Q: What kind of surface does the binder cover on this target, an ImmA/IrrE family metallo-endopeptidase from Alphaproteobacteria? The sequence shown may be only one domain of it.
Target: MIIPSKFIPIIDKYTAEAPVNLGGLASELGLEVYQSTLEPKISGLIEPSNTAPSGFLIKLNRHDPIVRQRFTLAHEIAHFLLHRFDIGRGVVDDTLYRSNLSDRKEVEANKLAARLIMPMRKIREEMSQLEHLTEDQIVEHLAKKFKVSQEAMRIKIGL
The starting design is a 63-residue minibinder.
Starting binder: MIKLTKKQIKELKRILDRAGRNDVPIGADFGYLTKPKLSKKQKERDKIILFFYKILEEQEKEA

This is the structural model for those sequences.
Amino acid sequence: MIIPSKFIPIIDKYTAEAPVNLGGLASELGLEVYQSTLEPKISGLIEPSNTAPSGFLIKLNRHDPIVRQRFTLAHEIAHFLLHRFDIGRGVVDDTLYRSNLSDRKEVEANKLAARLIMPMRKIREEMSQLEHLTEDQIVEHLAKKFKVSQEAMRIKIGL
Amino acid sequence: MIKLTKKQIKELKRILDRAGRNDVPIGADFGYLTKPKLSKKQKERDKIILFFYKILEEQEKEA
């Protein structure tokens, strides 16, 4: 999927540091973000907004752990970057069709979200200072630095 | 026990979602989501909203 070129400089700006300032990224993209009480199975959502400069708002389930809310925010930002033309189409009559599109787009959103919250360039930069540590110590350090779960960081770097 | 249709459950979930007077906006703060500071009234409203989501989830399993 192609990210609109006008967003690339903004993404590069915010992914140059760890932890990634996802709130700042969302704000500069013109997104409004809220911490909300949502249905317990729902981690977050993105929907049309009449007030946000981008035309969209994000709600995060504030009853999730903060580390999960951070990934959810990255995930919804990814939907904005990749799938914004599909947002707000509502429930469609063809449930099978909607389900198939949603699954593929969720995979795409998860992949981009991981790149936003755990940018490999910054990870490599940080790892150059950790060569003396064990794999477990590296994962623990990076997870704390990027404010992600150890499991997510372990998957990201192949450990 | 009241039985709700799938359409009624969906609409009630939309109503609960729009009860977003408890939404806490994230400012342009650098870097970090933090746990929002909620008033006592906001905490009580959260409990009510979550209670009704649980009821609707149970109805959905039976519908």

A: It is a mixed surface. An exposed strand, V33 to S36, offers its backbone for pairing, and the loop after it, T37 to K41, carries the acidic E39. Nearby sit basic K59 and R62, and a greasier patch formed by L22, L60, I66 and L73. The binder lays its long middle loop along the strand and greasy patch, while its two helices flank the E39 loop. Structures and verdicts alike come from computed models of the complex, not from measurements, so real binding remains unknown.

Q: The first round is I26W/G31T. In the binder's loop, I26 pairs backbone to backbone with target V33 and packs on V33 and Q35, while G31 makes backbone hydrogen bonds to N21 and R70. I'm tempted to drop the double mutant from the panel. Would that mean missing a better binder?

A: No, drop it; binding is predicted to decline, and the starting design stays the best. W26 keeps its backbone pairing and reaches more of the target, including L22, G23 and L73, but T31 loses the bond to R70. The bulkier side chains may fit this close-packed loop poorly, though the pair can't say which one matters.

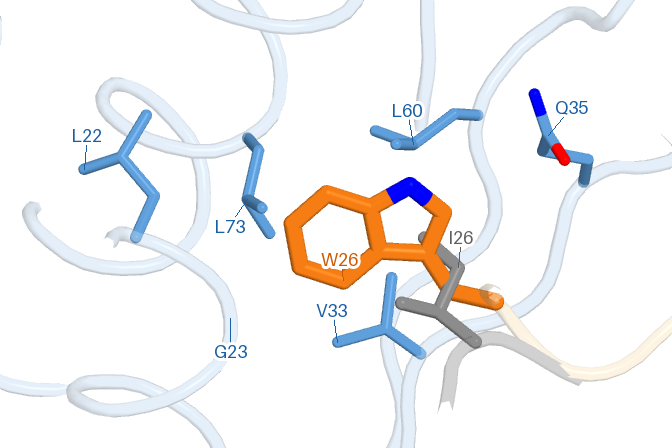
Close-up of I26W, with the old side chain in gray, the new one in orange and target residues including V33, Q35 and L73 in blue. Dashes in these pictures mark polar contacts in a single prediction; the text counts only contacts that most of the models share.

Q: Next is L50F/Y53F, on the second helix. L50 packs on T37 and H63, and Y53 on L38, E39 and P40. Would this be a gain or a loss for binding to the target?

A: A loss, by prediction, so neither mutation is kept. Both phenylalanines still pack, F50 adding P40 and F53 adding T37. Elsewhere, though, binder E57 loses its salt bridge with K41 and L38 its packing on R62. Crowding from the larger F50 is one possible reason, but the two changes aren't separated.

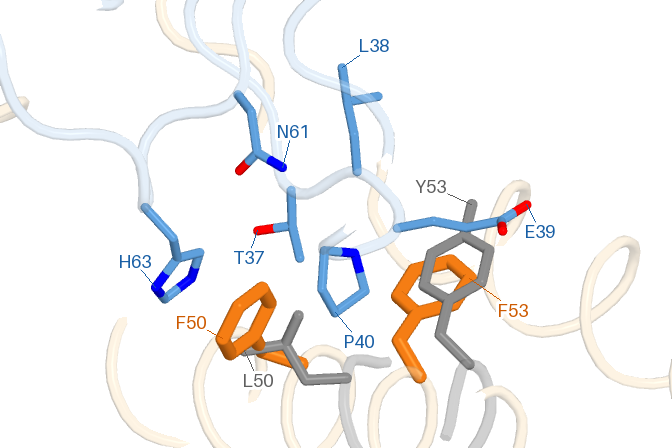
Close-up of L50F and Y53F beside target T37, L38, E39, P40 and H63.

Q: Y53N alone replaces that tyrosine, which packs on L38, E39 and P40, with a small polar side chain. Does it bind the target less or more avidly than the best design so far?

A: Less avidly, the models suggest, and Y53 stays. N53 touches only E39, and binder K13 loses its salt bridge with that same residue. Losing the aromatic ring probably weakens the packing on the E39 loop.

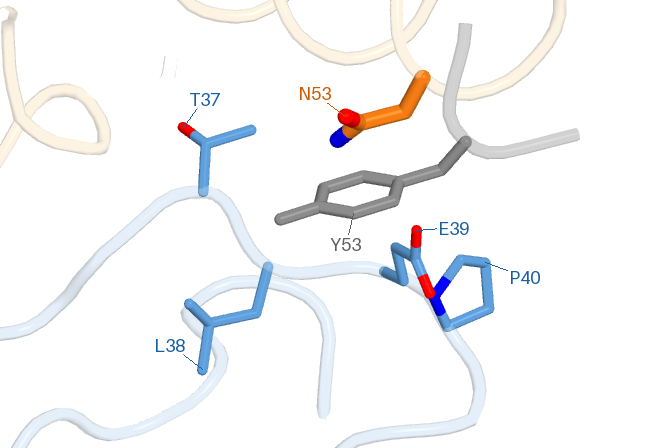
Close-up of Y53N beside target T37, L38, E39 and P40.

Q: Evaluate the effect of L50D on the affinity of the binder for the target. L50 packs on T37 and H63.

A: Affinity is predicted to decrease, so L50 remains. The model can't place D50 reliably. The likely reason is that a charged side chain can't replace the greasy packing of leucine.

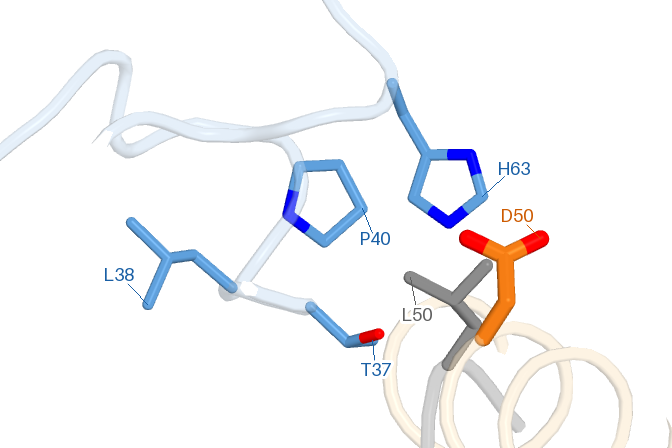
Close-up of L50D beside target T37, L38, P40 and H63.

Q: What happens to affinity for the target when Y53H is introduced? Y53 still packs on L38, E39 and P40.

A: Affinity is expected to rise, and H53 is carried forward. Its side chain hydrogen-bonds to the backbone of E39 and packs on E39 and P40, giving up L38. Binder D17 now packs on L38 and bonds to E39's backbone too, although its own charge sits near E39's. A smaller ring that is still aromatic, and can also hydrogen-bond, may suit this spot.

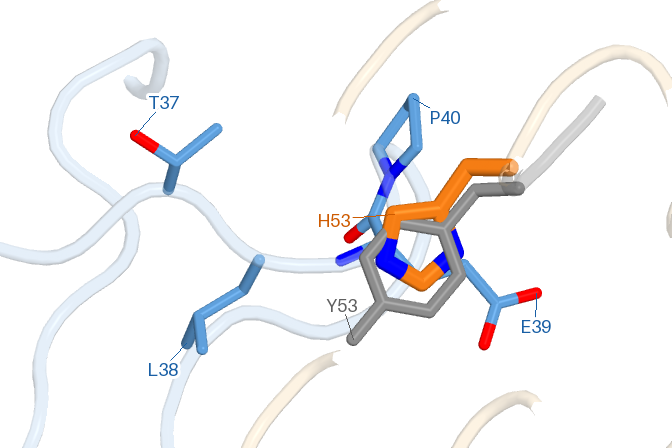
Close-up of Y53H beside target T37, L38, E39 and P40.

Q: D17N/F30E comes next. On the first helix, D17 packs on L38 and bonds to E39's backbone, with like charges close together. F30, in the loop, only grazes N21 and G23. Should I leave this one out, or would I miss a better binder?

A: Keep it; it is predicted to bind better, and both mutations are carried forward. N17 holds D17's contacts and adds a backbone hydrogen bond to K59, while E30 has no steady contact. Removing a negative charge beside E39 plausibly helps, but F30E changed at the same time.

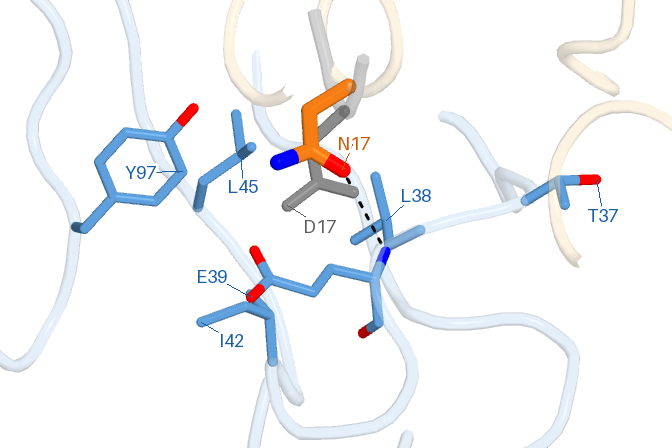
Close-up of D17N beside target residues including L38, E39 and L45.

Q: R18K/D46R touches both helices. R18 packs on E47 and forms a salt bridge with it, and its backbone bonds to K59. D46 forms a salt bridge with R62, and hydrogen-bonds to and packs on T37 and H63. A gain or a loss?

A: A large loss, according to the predictions; both original residues stay. Neither new side chain has a position the model is sure of. R46 would put a positive charge where D46 met the positive R62, a likely source of repulsion, but R18K may contribute.

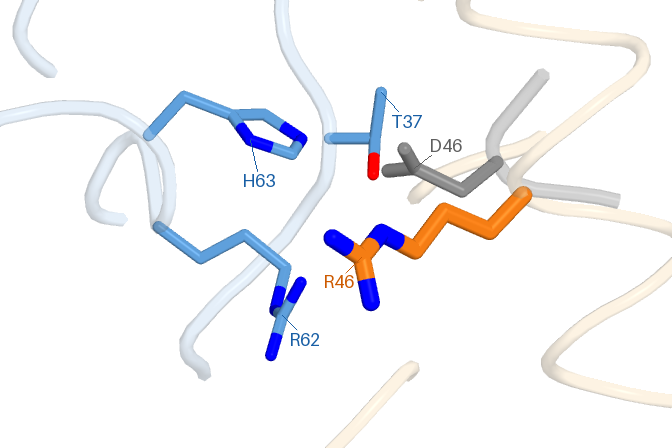
Close-up of D46R beside target T37, R62 and H63.

Q: N17D/H53Y puts the starting residues back at two positions. N17 packs on L38, bonds to E39's backbone and, through its own backbone, to K59. H53 bonds to E39's backbone and packs on E39 and P40. Is the variant more or less avid than the best design so far?

A: Less avid, by prediction, so N17 and H53 stay. D17 keeps only the backbone bond to K59, and Y53 packs on L38 and E39. Both side-chain bonds to E39's backbone are gone, which may explain the drop, with no way to divide it between the two.

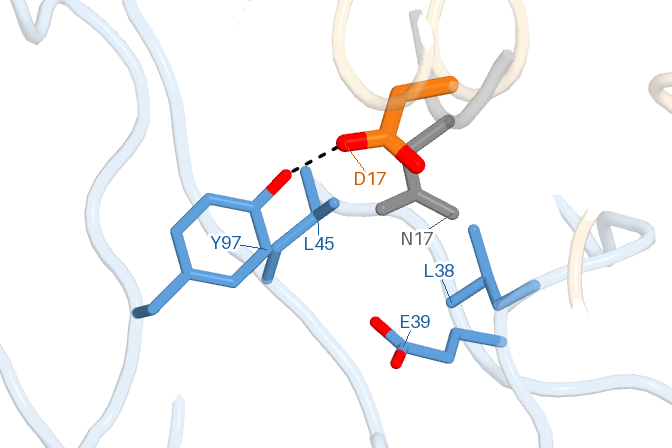
Close-up of N17D beside target residues including L38, E39 and L45.

Q: How does H53N alone affect affinity? H53 bonds to the backbone of E39 and packs on E39 and P40.

A: Affinity is predicted to fall sharply, and H53 stays. N53 still packs on E39 and P40 but loses the hydrogen bond, and K13's salt bridge with E39 disappears as well. As with Y53N, the missing aromatic ring is the likeliest cause.

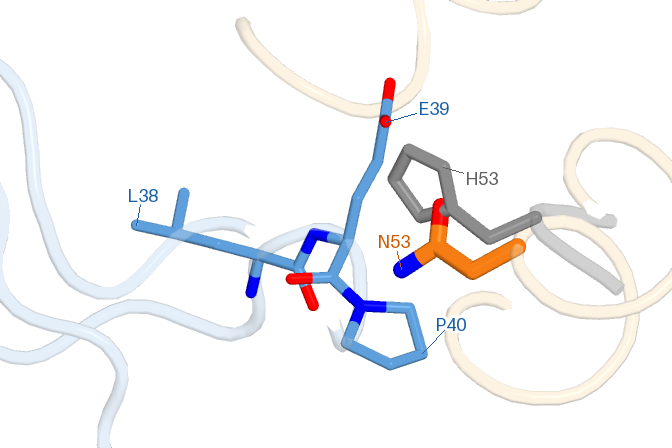
Close-up of H53N beside target L38, E39 and P40.

Q: Now R14K/Y32D. R14 scarcely reaches D93, while Y32, in the loop, packs on P19, V20 and N21. What happens to affinity?

A: It should hold roughly steady, so the best design so far is unchanged. K14 has no steady contact and D32 only brushes Q35. The contacts don't explain why losing the tyrosine's packing costs so little.

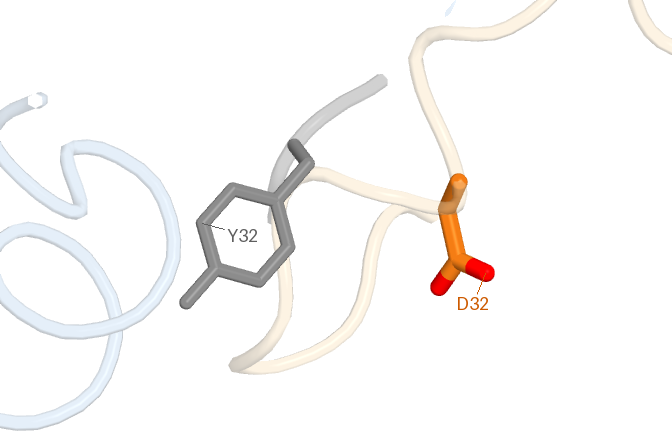
Close-up of Y32D, with the old binder laid onto the new pose and no target residue near enough to be drawn.

Q: In D23S/L33Q, D23 packs on Y34 and K59, hydrogen-bonds to S36 and forms a salt bridge with K59. L33 packs on L60, Q69, R70 and L73. Can I drop this pair without missing a better binder?

A: Yes, drop it; binding is predicted to decline. S23 keeps Y34 and S36 but can't form the salt bridge, and Q33 merely grazes I66. Losing a charge beside K59 and a greasy side chain on the greasy patch could each hurt.

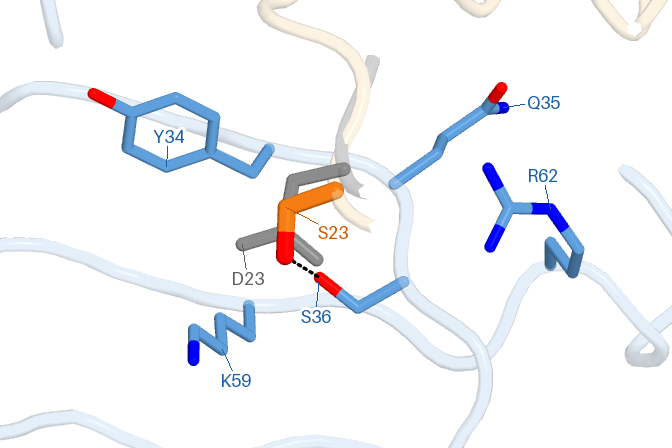
Close-up of D23S beside target residues including Y34, S36 and K59.

Q: K35L replaces a loop lysine that barely meets I66. Gain or loss?

A: Neither one, as far as the models show, and K35 stays. L35 packs on I66, but binder L33 loses L60 and L73, and D46 loses its salt bridge with R62. The added greasy contact may simply be offset by those losses.

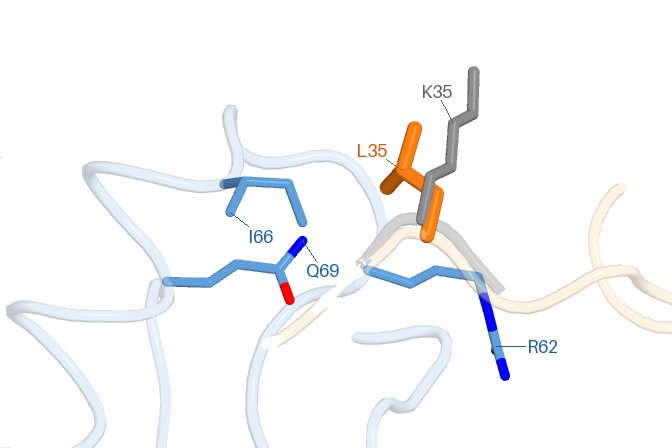
Close-up of K35L beside target R62, I66 and Q69.

Q: G31Y puts a large ring where G31 pairs backbone to backbone with G23. Does that make the binder more avid or less?

A: About equally avid, by prediction, so G31 stays. Y31 packs on N21 and its backbone bonds to R70, but the pairing with G23 is lost. New contact and lost bond may roughly cancel.

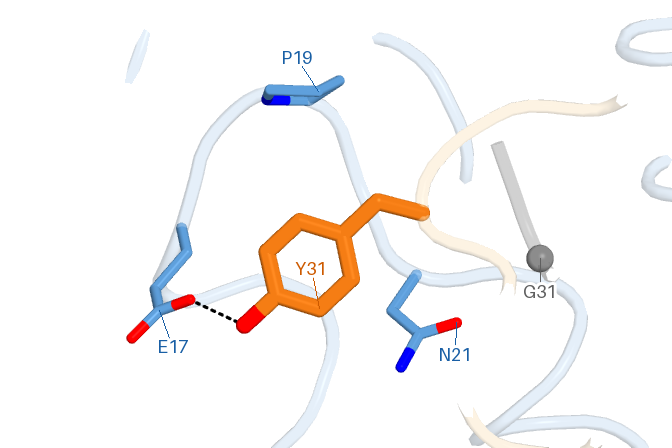
Close-up of G31Y, with the old binder laid onto the new pose, beside target E17, P19 and N21.

Q: Evaluate R18K/N22Q. R18 has its salt bridge and packing with E47 and a backbone bond to K59; N22 makes a backbone hydrogen bond to R62.

A: Affinity is predicted to decrease greatly, and neither mutation is kept. The model is unsure where either new side chain sits. Lysine keeps the positive charge, so charge alone doesn't account for the result, and the pair leaves the blame open.

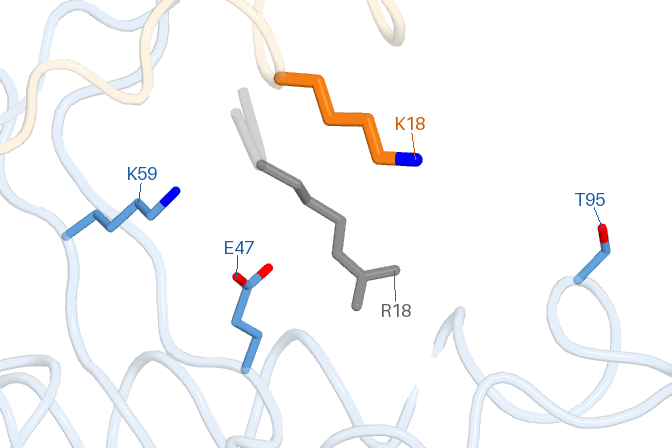
Close-up of R18K beside target E47, K59 and T95.

Q: What does E30T/H53F do to affinity? E30 has no steady contact, and H53 bonds to E39's backbone and packs on E39 and P40.

A: Affinity is predicted to rise, and both mutations are carried forward. T30 still touches nothing steadily. F53 gives up the hydrogen bond but packs on L38 as well as E39 and P40. A greasier aromatic ring may suit L38 and P40, though E30T can't be ruled out as a contributor.

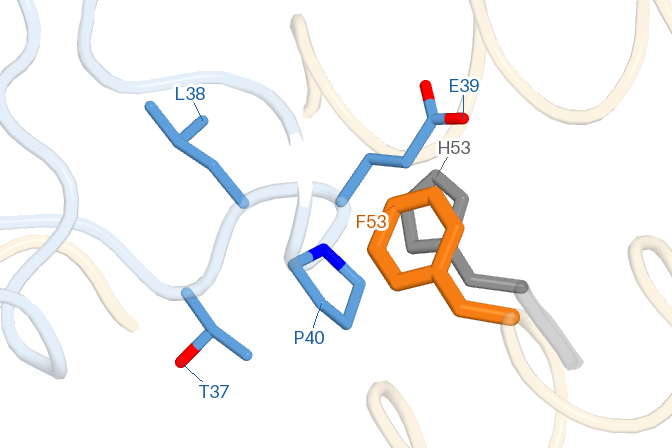
Close-up of H53F beside target T37, L38, E39 and P40.

Q: Consider V24Y/F53S. V24 pairs backbone to backbone with Q35, and F53 packs on L38, E39 and P40. Drop it, or keep it in the panel?

A: Drop it; binding is predicted to decline steeply. Y24 keeps its backbone pairing, but S53 touches only E39. The lost ring is a likely contributor, while the part played by V24Y is unknown.

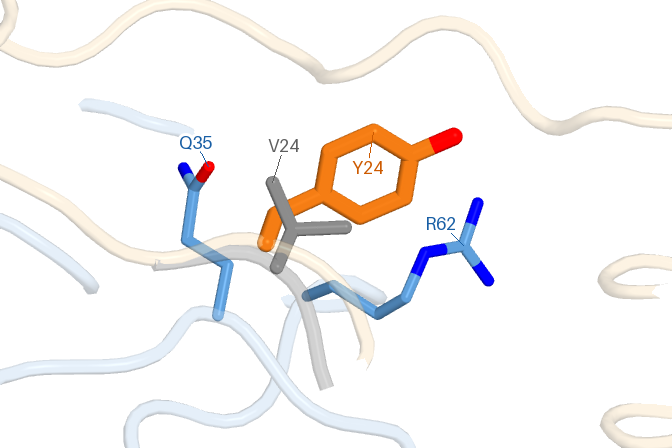
Close-up of V24Y beside target Q35 and R62.

Q: D23T is a single mutation. D23 packs on Y34, hydrogen-bonds to S36 and forms a salt bridge with K59. Would this be a gain or a loss?

A: A large loss, by prediction, so D23 stays. T23 still packs on Y34, but the bond to S36 and the salt bridge are gone. Uncharged threonine can't pair with K59, which probably matters most.

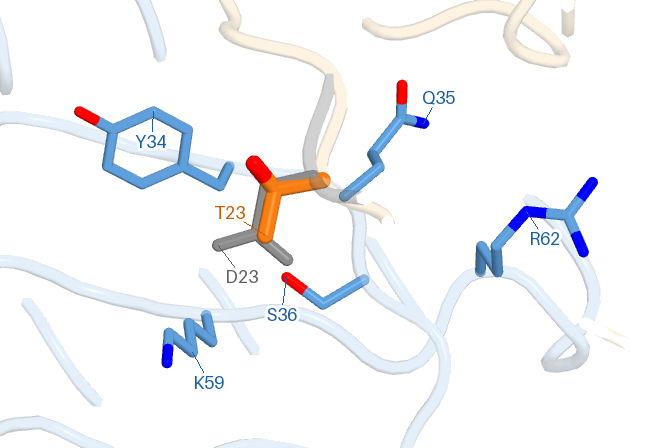
Close-up of D23T beside target residues including Y34, S36 and K59.

Q: N22H/V24E alters two loop residues whose backbones do the work: N22 bonds to R62, and V24 pairs with Q35. Is the variant more or less avid than the best design so far?

A: Much less avid, the models say, and both residues stay. H22 has no steady contact, and E24 only skims Y34. Both backbone links are lost, which may explain the drop, but not which mutation breaks the fit.

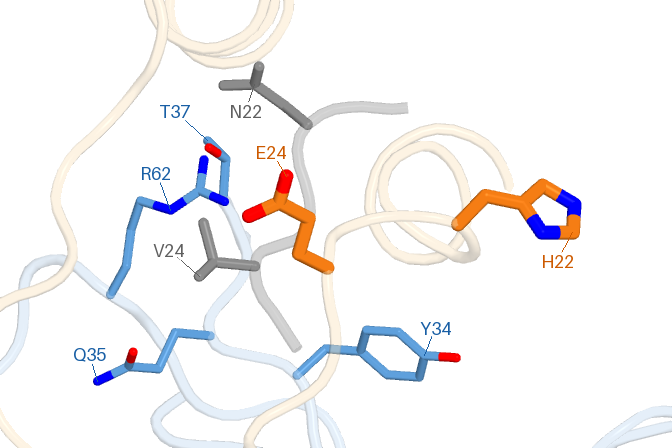
Close-up of N22H and V24E beside target Y34, Q35, T37 and R62.

Q: And K13N/I26Q? K13 packs on E39 and forms a salt bridge with it; I26 pairs with V33's backbone and packs on V33 and Q35.

A: Affinity is predicted to fall sharply, so neither is kept. N13 barely reaches E39, while Q26 retains I26's contacts and adds a hydrogen bond to Q35. The lost salt bridge is a plausible cause, but a polar side chain at position 26 may also cost something.

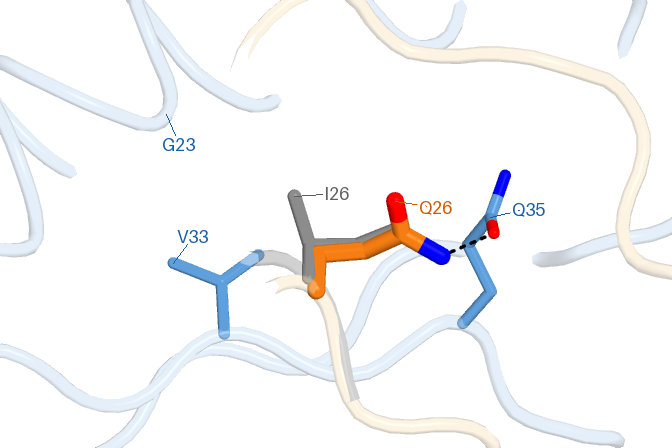
Close-up of I26Q beside target G23, V33 and Q35.

Q: Which design is the overall best, then?

A: The one carrying D17N/F30T/Y53F relative to the start, predicted to bind far better than the starting design.
Final binder: MIKLTKKQIKELKRILNRAGRNDVPIGADTGYLTKPKLSKKQKERDKIILFFFKILEEQEKEA

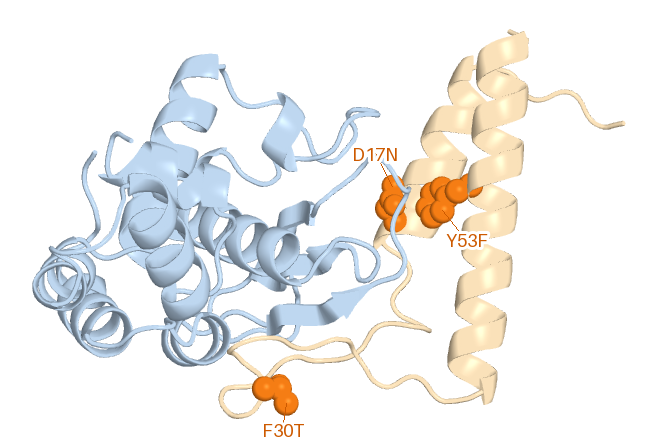
The whole final complex, with the target in pale blue, the binder in pale orange and the side chains that differ from the start as orange spheres.

Q: What does this target want from a binder?

A: The predictions favor an aromatic ring at position 53, against L38, E39 and P40. Asparagine there does worse whether it replaces tyrosine or histidine, and serine fails in a pair. Histidine beats tyrosine; phenylalanine does better still, though it arrived with E30T, and it had lost out earlier alongside L50F. Position 50 wants a greasy side chain, not an acid.

Charge should complement the target. D23 belongs opposite K59: threonine alone is costly, and serine does poorly in a pair. K13 facing E39, R18 facing E47 and D46 facing R62 look worth keeping, although their replacements were tried only in pairs. At position 17, neutral asparagine seems preferable to aspartate near E39, again on paired evidence.

Along the strand, the backbone links of N22, V24 and I26 deserve protection; every pair that altered one of these residues did worse. Positions 31, 32 and 35 look more forgiving, since G31Y, K35L and the pair containing Y32D changed little. What to avoid, then, is losing the ring at 53, burying a charge at 50 or removing the one at 23.